Side-chain edits in a minibinder against an Archaeoglobi methyltransferase domain

The starting design is an 86-residue minibinder that lays its first helix, a short strand and the adjoining loops against a methyltransferase domain from Archaeoglobi. All structures and binding changes described here are computed predictions, not measurements.

Target sequence: MGHRFSGRPEELWSERRRQIMPTDVFEREVISRVRGRRGTAVDYGAGSGYFTEVLARHFRRVYAIDAEWKMVEALRAEMEKRGIANVGAILSDRPVDFDFPVDFILFSNVLHEVDEPEELVEWSRIARFVCVIDWKKVETDFGPLLDERIGEEEMRELLEKHFSSVVSLDIYPYHYVLICHNEEDGLDETD

Starting design: MLYKEIFDLLFELPEMDDPAEQLARIDRKQRRVDAFLDSYDAFADEAQRREVKRQVDEAFDQARDYVRSGSPIRVITLIVPLLPRR

A model of the two together, with the target as the first chain:
Amino acid sequence: MGHRFSGRPEELWSERRRQIMPTDVFEREVISRVRGRRGTAVDYGAGSGYFTEVLARHFRRVYAIDAEWKMVEALRAEMEKRGIANVGAILSDRPVDFDFPVDFILFSNVLHEVDEPEELVEWSRIARFVCVIDWKKVETDFGPLLDERIGEEEMRELLEKHFSSVVSLDIYPYHYVLICHNEEDGLDETD
Amino acid sequence: MLYKEIFDLLFELPEMDDPAEQLARIDRKQRRVDAFLDSYDAFADEAQRREVKRQVDEAFDQARDYVRSGSPIRVITLIVPLLPRR
């Protein structure tokens, strides 16, 4: 019997999360690096929409994917409350086959929870840019147990199998942030 | 195909002004998705196909409810079940 539920959907908007993962920092430091078209973003493992809200302000369309029904419903309610109309929610425990261009995929606190993180990373190559945010392998009084985490070096090695550029940003106290893209597609072709 | 047709509604409907045309757009997309579901060859059995179809119909009905309500732009959260993989 594995453990499943770690908190309520509203806890994903907690004051602690705003303190340790402020979205204004994400907007300033990560979104700013997505050059070119900002048509479609994907928030994989979106939860109740904490980062979805930011993505919706910067991309024409956002697809929010989560495996938990209660998270998808909370996300819908939160987006409606905020008057956000450019978000589509998908209930899924695995990737969706998009047949149109994807400009950005976010994995926030999700890759350490899945059995086959390389499958998700390989799928994410459909996007021009990918951002991974996950727990640093350091002792904390909260978050997943240390041995449940994927450390930044291990995550970088995985991502480098699939992306020619992996850039680390040191912007959160307890999470690493890795921005990925493939230079073969010409980073600034549309500039 | 299925996700594109459904999700395009989230972005197309707010840009239209005429409820009759909005409902017609929903009807046309639903017919295209129905044709796709009829030809999709990875369903384990007819019961699985019917359940997916039922949930797709609910998504399109949510879009119709949104149009008929006359509400300001709202998030239309379409919950589309996974198509089984081959």
């Amino acid at each position: 019997m594995g453990h499943r539920f770690s908190g309520r959907p509203e806890e994903l908007w907690s004051e602690r999360r705003r303190q340790i993962m402020p979205t204004d920092v994400f907007e300033r430091e990560v979104i700013s690096r997505v050059r070119g078209r900002r048509g479609t973003a994907v928030d994989y493992g979106a939860g109740s929409g904490y980062f979805t809200e930011v993505l919706a302000r910067h991309f024409r369309r956002v697809y929010a994917i989560d495996a938990e029904w209660k998270m998808v419903e909370a996300l819908r309610a939160e987006m409606e409350k905020r008057g956000i109309a450019n978000v589509g929610a998908i209930l899924s425990d695995r990737p969706v086959d998009f047949d149109f261009p994807v400009d950005f995929i976010l994995f926030s606190n999700v890759l350490h929870e899945v059995d086959e993180p390389e499958e998700l990373v390989e799928w994410s190559r459909i996007a021009r840019f990918v951002c991974v945010i996950d727990w640093k392998k350091v002792e904390t009084d909260f978050g997943p147990l240390l041995d449940e985490r994927i450390g930044e070096e291990e995550m970088r090695e995985l991502l480098e199998k699939h992306f020619s550029s992996v850039v680390s940003l040191d912007i959160y106290p307890y999470h690493y942030v890795l921005i990925c893209h493939n230079e073969e597609d010409g980073l600034d072709e549309t500039d | 195909m299925l996700y594109k047709e459904i999700f395009d509604l989230l972005f197309e409907l707010p840009e239209m002004d005429d409820p009759a045309e909005q409902l017609a757009r929903i009807d046309r997309k639903q017919r295209r998705v129905d044709a796709f579901l009829d030809s999709y060859d990875a369903f384990a059995d007819e019961a699985q196909r019917r359940e997916v179809k039922r949930q797709v119909d609910e998504a399109f009905d949510q879009a119709r409810d949104y149009v008929r309500s006359g509400s300001p732009i709202r998030v239309i959260t379409l919950i589309v079940p996974l198509l089984p993989r081959r």

On the binder's first helix, Y3 rests against target V96, K4 against F100, and F7 against Y63 and I90. Binder D8 forms a salt bridge with target R61, and F11 lies against R61, Y63 and N86. Toward the binder's other end, V75 meets target M79, E80 and I84, T77 meets R76 and A89, and I79 meets W69, V72 and L91. Binder L82 touches target S92 and R94, while binder R85 sits near the like charge of R94. Each variant is compared with the parent sequence, meaning the best design at that point.

(1) With V75P, the predicted association of the binder with the target seems to hold. In this binder loop, valine contacts target M79, E80 and I84, whereas proline contacts G83, I84 and A85. Binder Y3 also gains target I90 and F98, and F7 trades I90 for G88. The exchanges may roughly cancel, and the edit is not kept.

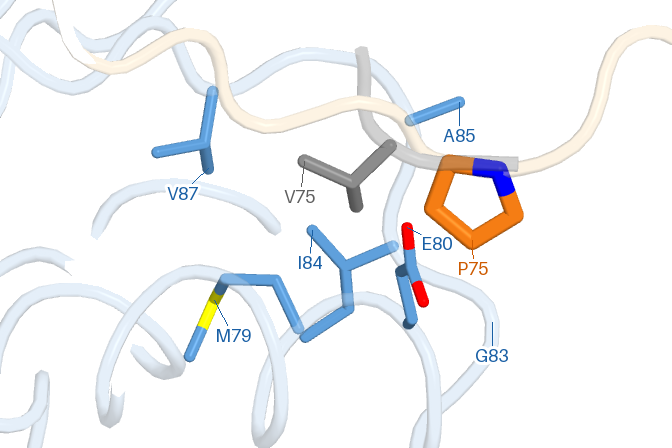
V75P, with the old side chain in gray, the new one in orange, and target M79, E80, G83, I84, A85 and V87 in blue. Only one of the repeated predictions is pictured each time, with dashes for its possible hydrogen bonds; only those that persist from model to model count as bonds in the text.

(2) Y3K seems to leave modelled affinity intact. The tyrosine on the first helix leans on target V96, while the lysine cannot be placed reliably. The V96 contact apparently matters little in this design, although the uncertain placement limits interpretation. The parent sequence keeps Y3.

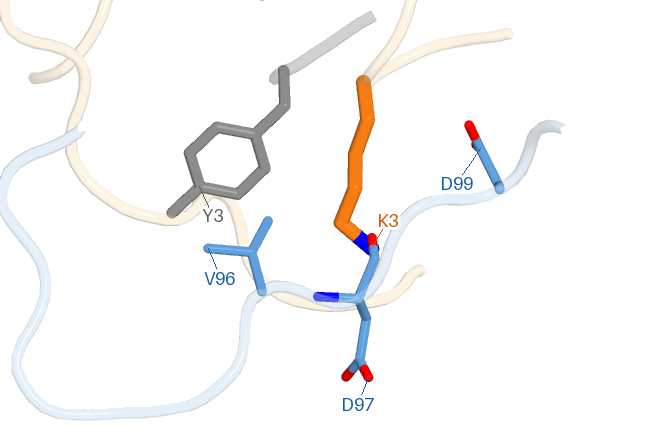
Y3K beside target V96, D97 and D99.

(3) For binding to the target, I76M is predicted to be beneficial. Isoleucine in the binder's strand only grazes target V87, and methionine has no persistent contact. Elsewhere, binder I79 loses target W69. These contacts do not explain the gain. The variant becomes the parent sequence.

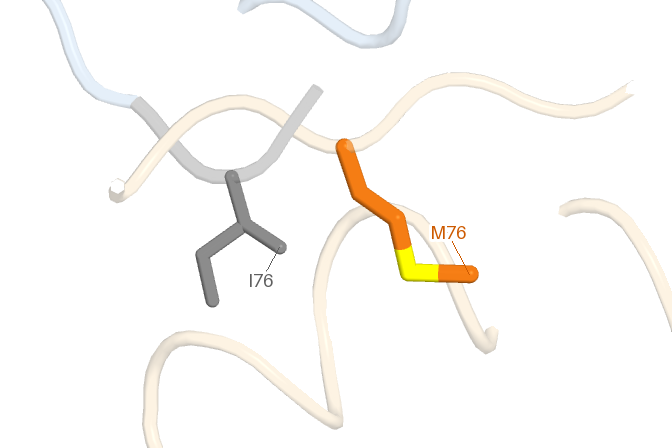
I76M, with no target residue near enough to be drawn.

(4) The computed affinity of the L2Y variant is essentially unaltered. Neither leucine nor tyrosine engages the target consistently from the start of the first helix, so the added ring and hydroxyl probably have no partner. L2 is retained.

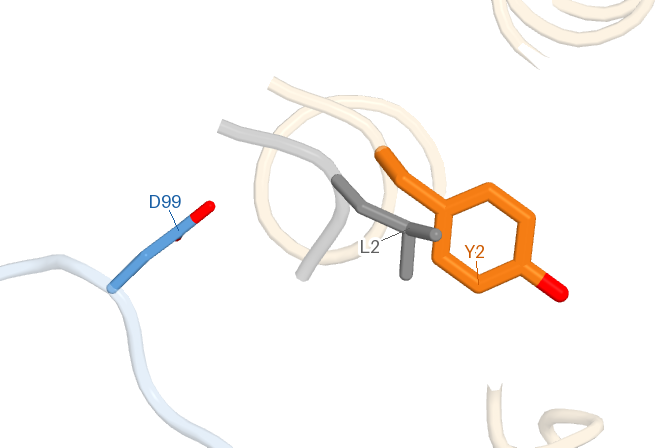
L2Y near target D99.

(5) The prediction for L82S is reduced binding. In the parent sequence, this loop leucine lies against target R94 and V96. Serine keeps R94 and forms a hydrogen bond to target S92 but gives up V96, while binder I79 regains target W69. A hydrogen bond from so short a side chain may not repay the lost reach and packing. The edit is dropped.

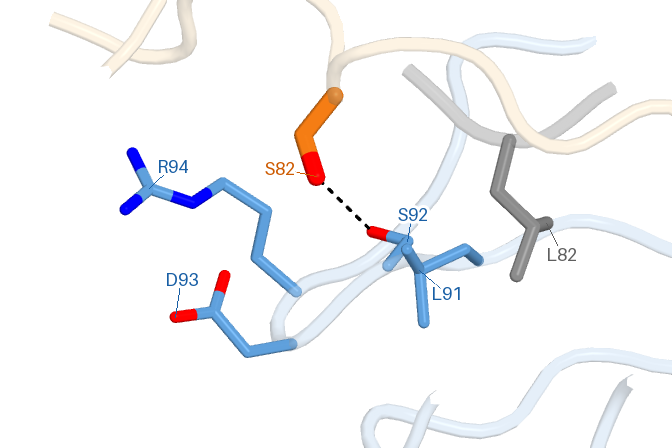
L82S with target L91, S92, D93 and R94, the old binder superimposed on the new pose.

(6) With Y3K and F7L together, the modelled association seems to deteriorate. Binder Y3 has no stable contact in the current parent sequence, whereas lysine touches target D97 and D99 and forms a salt bridge with D97. At position 7, leucine keeps target Y63 but exchanges I90 for F98 and F100. The binder shifts, and its L78 loses a backbone hydrogen bond to target A89. Disturbed strand pairing may outweigh the new salt bridge, but neither edit is isolated in this background. Neither is kept.

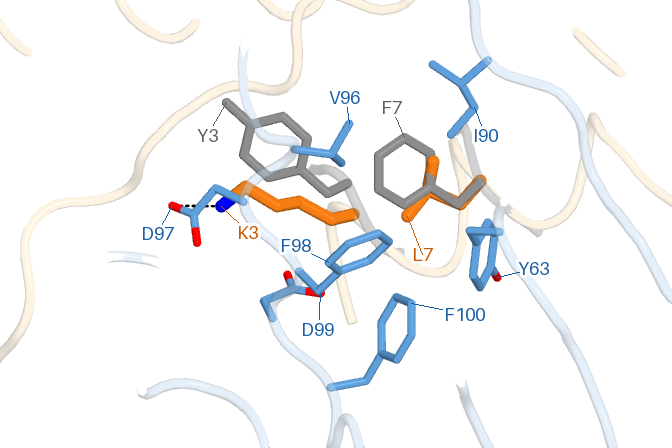
Y3K and F7L among target Y63, I90 and V96 through F100.

(7) Y3F seems to diminish predicted affinity. The edit removes only a hydroxyl, and neither ring holds a lasting contact with the target. Binder I79 again picks up target W69, but the contacts offer no clear cause for the decline. The parent sequence is unchanged.

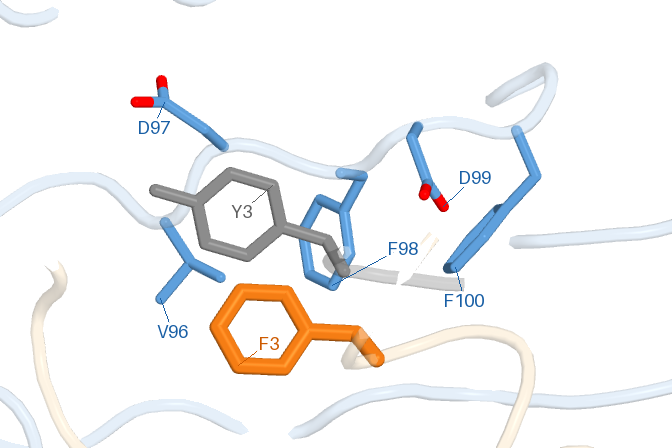
Y3F alongside target V96, D97, F98, D99 and F100.

(8) For binding to the target, I73S is expected to be beneficial. The isoleucine in the loop before the binder's strand has no settled partner, whereas serine forms a hydrogen bond to E80 on a target helix. The backbone of binder R74 also bonds to E80, and binder V75 gains target M79 and V87. A small hydrogen-bond donor suits a carboxylate and plausibly helps seat the whole loop. The parent sequence now carries I73S and I76M.

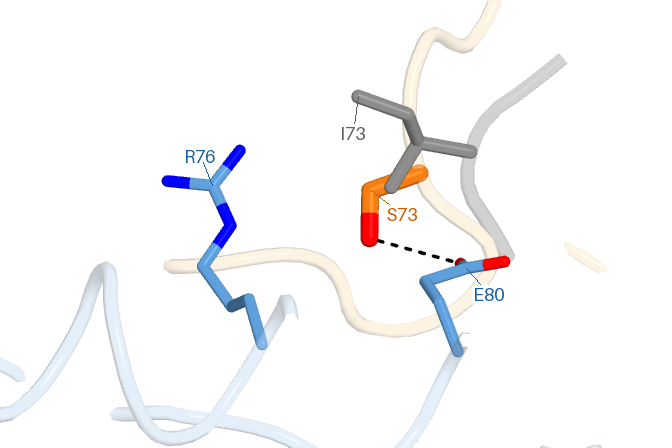
I73S with target R76 and E80.

(9) The predicted affinity of the F11W variant is compromised. On the first helix, F11 fits against target R61, Y63, N86, V87 and G88, of which tryptophan retains only R61 and N86. The binder moves, so that F7 loses target V96 and F98 and L10 loses Y63, although Y3 gains V96 and I79 gains W69. The larger ring system is probably too bulky to sit as phenylalanine does. F11 stays.

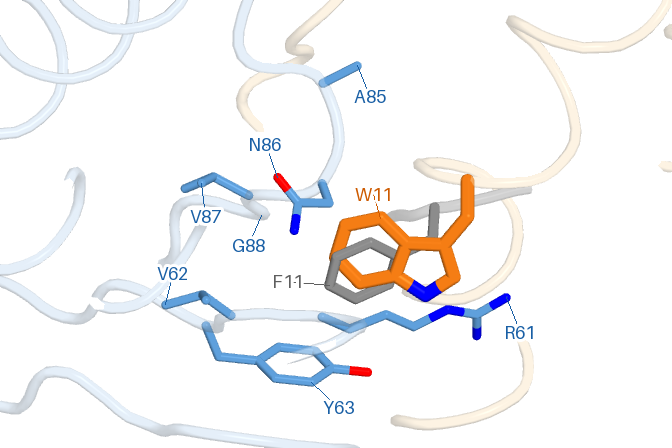
F11W with target R61 through Y63 and A85 through G88.

(10) The prediction for F11V is sharply reduced binding. Of the target residues around the phenylalanine, valine reaches only R61. The pose changes as well: binder F7 exchanges target V96 and F98 for G88, and Y3 exchanges D97 for I90 and V96. A short, branched side chain appears unable to cover the surface that the ring spans. The edit is not kept.

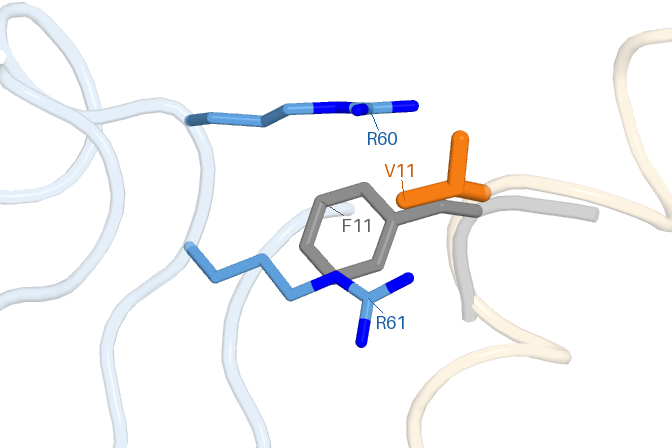
F11V near target R60 and R61, the old binder superimposed on the new pose.

(11) With R74E and I79V, the computed association seems to deteriorate greatly. Both edits lie in loops flanking the binder's strand. R74 bonds through its backbone to target E80 and touches A85, while glutamate merely brushes target R76. I79 rests on target L91, while valine finds no regular partner. Backbone hydrogen bonds from binder M76 to target A89 and from L78 to L91 disappear, as does the contact of binder V75 with target V87. A negative charge near E80 or reduced packing on L91 could loosen the strand, but their effects cannot be separated. Both edits are discarded.

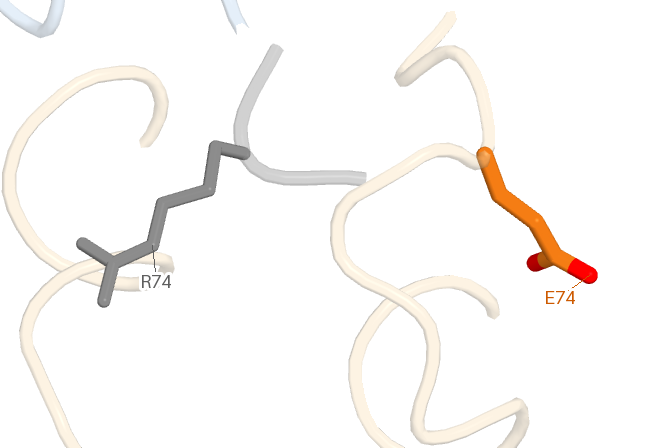
R74E, the old binder superimposed on the new pose, with no target residue close enough to show.

(12) F11W combined with M76Q seems to diminish modelled affinity. Tryptophan again keeps only target R61 and N86. In the current parent sequence, the backbone of M76 pairs with target A89, whereas glutamine bonds to the backbone of A85. The binder repositions, with L10 losing target Y63, G88 and I90 and Y3 gaining V96. Because F11W is unfavorable alone, the contribution of M76Q remains unclear. Neither edit is carried forward.

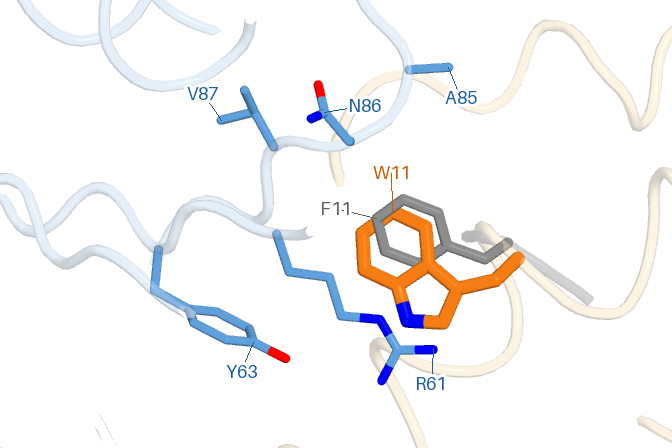
F11W with target R61, Y63, A85, N86 and V87, the old binder superimposed on the new pose.

(13) For binding to the target, F11Y is predicted to be strongly detrimental. Tyrosine leaves the entire patch occupied by phenylalanine and lies against target F100. The salt bridge from binder D8 to target R61 is lost, along with the contacts of Y3 with D97 and K4 with F100. Binder I79 gains target W69, and binder R85 approaches the like charge of R94. The site may have no room or suitable partner for the added hydroxyl. The parent sequence stands.

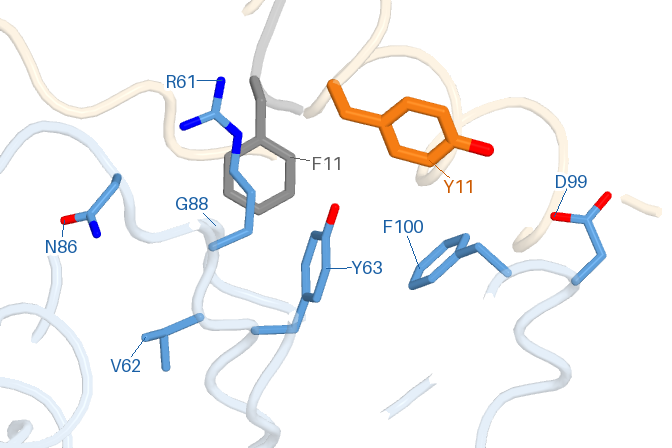
F11Y among target R61, V62, Y63, N86, G88, D99 and F100.

(14) The expected affinity of the F11M variant is severely compromised. Methionine preserves the contacts with target R61, Y63, N86 and V87, losing only G88. Binder R74 also loses its backbone bond to target E80, while Y3 gains V96. These modest changes hardly account for so large a decline, which suggests that a flexible chain cannot replace a flat, rigid ring even when it touches similar neighbors. F11 is retained.

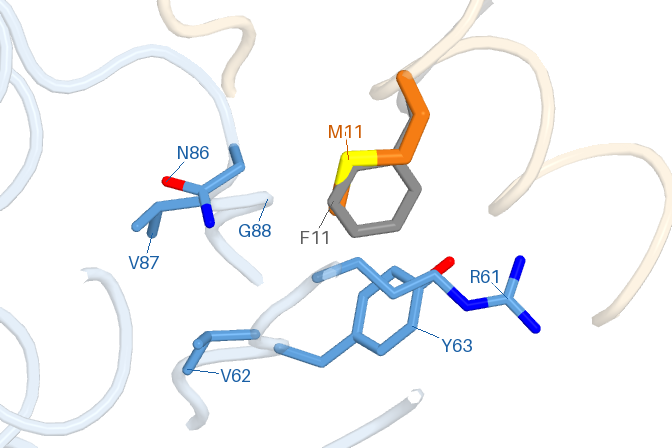
F11M with target R61 through Y63 and N86 through G88.

(15) The prediction for I79K with L82K is greatly enhanced binding. In the loop after the binder's strand, K79 lies against target L91 as isoleucine does, presumably through the hydrocarbon part of its side chain. Position 82 moves from target R94 to D97, where lysine forms a salt bridge. On the first helix, Y3 gains a hydrogen bond to D97, and the L2 backbone gains one to target D99. Binder L10 loses target I90, and K4 nears the like charge of target R61. Better pairing with the acidic target loop probably outweighs these costs, though neither edit can be credited alone. Both enter the parent sequence.

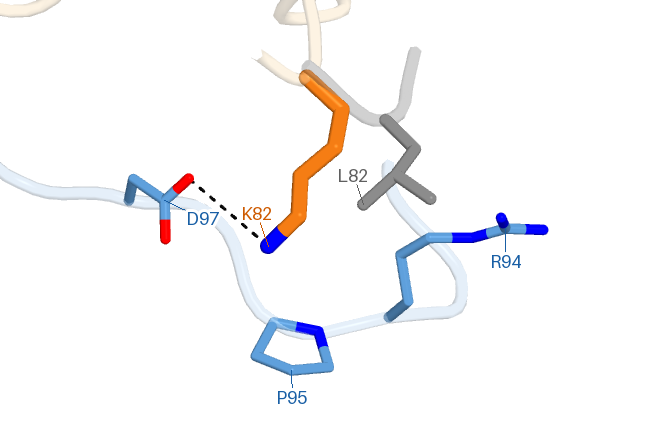
L82K beside target R94, P95 and D97.

(16) With Y3K in this new background, the predicted association seems to deteriorate sharply. Tyrosine now lies against target D97 and D99, with a hydrogen bond to D97 and a backbone bond to D99. Lysine keeps only the D99 interactions. The salt bridge from binder K82 to D97 and the backbone bond from R74 to E80 both vanish, although K4 is no longer close to target R61. The same edit is neutral in variant 2, so tyrosine's value appears to depend on the interactions around it. The edit is not kept.

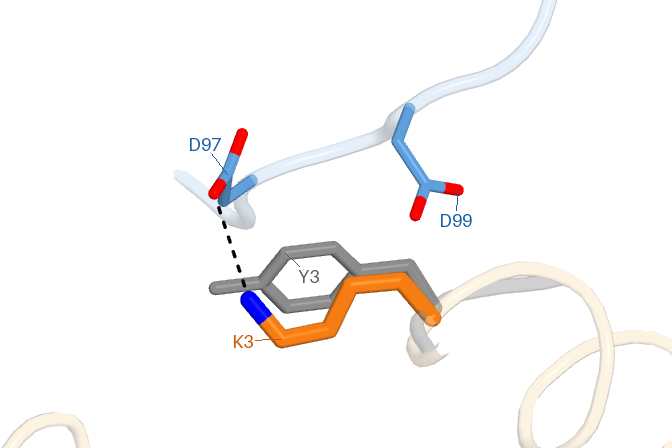
Y3K with target D97 and D99.

The best design overall is variant 15, which carries I73S, I76M, I79K and L82K. It is predicted to bind far better than the starting design, and its interface is modelled with confidence.

Final design: MLYKEIFDLLFELPEMDDPAEQLARIDRKQRRVDAFLDSYDAFADEAQRREVKRQVDEAFDQARDYVRSGSPSRVMTLKVPKLPRR

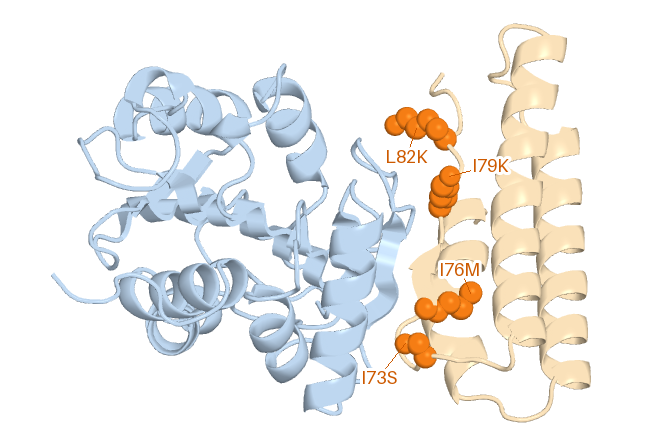
The final complex, with the target in pale blue, the binder in pale orange, and side chains that differ from the start as orange spheres.

The predictions favor a binder whose first helix presents nonpolar side chains around target Y63, using F7, L10 and F11, with D8 paired to target R61. Position 11 shows the clearest preference, for phenylalanine: tryptophan is worse, and valine, tyrosine and methionine are much worse. The case for phenylalanine at position 7 is less direct, since its replacement occurs only alongside another edit.

Along the binder's strand, the models favor backbone pairing of M76 with target A89 and of L78 with A89 and L91, supported by packing from V75 and T77. Methionine is preferred to isoleucine at position 76, and a small polar residue at position 73 suits target E80. Isoleucine and lysine at position 79 both reach target L91, whereas valine there combined with glutamate at position 74 is best avoided.

At the target's acidic D97 and D99 loop, the predictions favor tyrosine at binder position 3 and a long, positively charged side chain at position 82, the latter tested together with K79. They disfavor serine at position 82, phenylalanine at position 3, and lysine at position 3 once the tyrosine bonds to D97.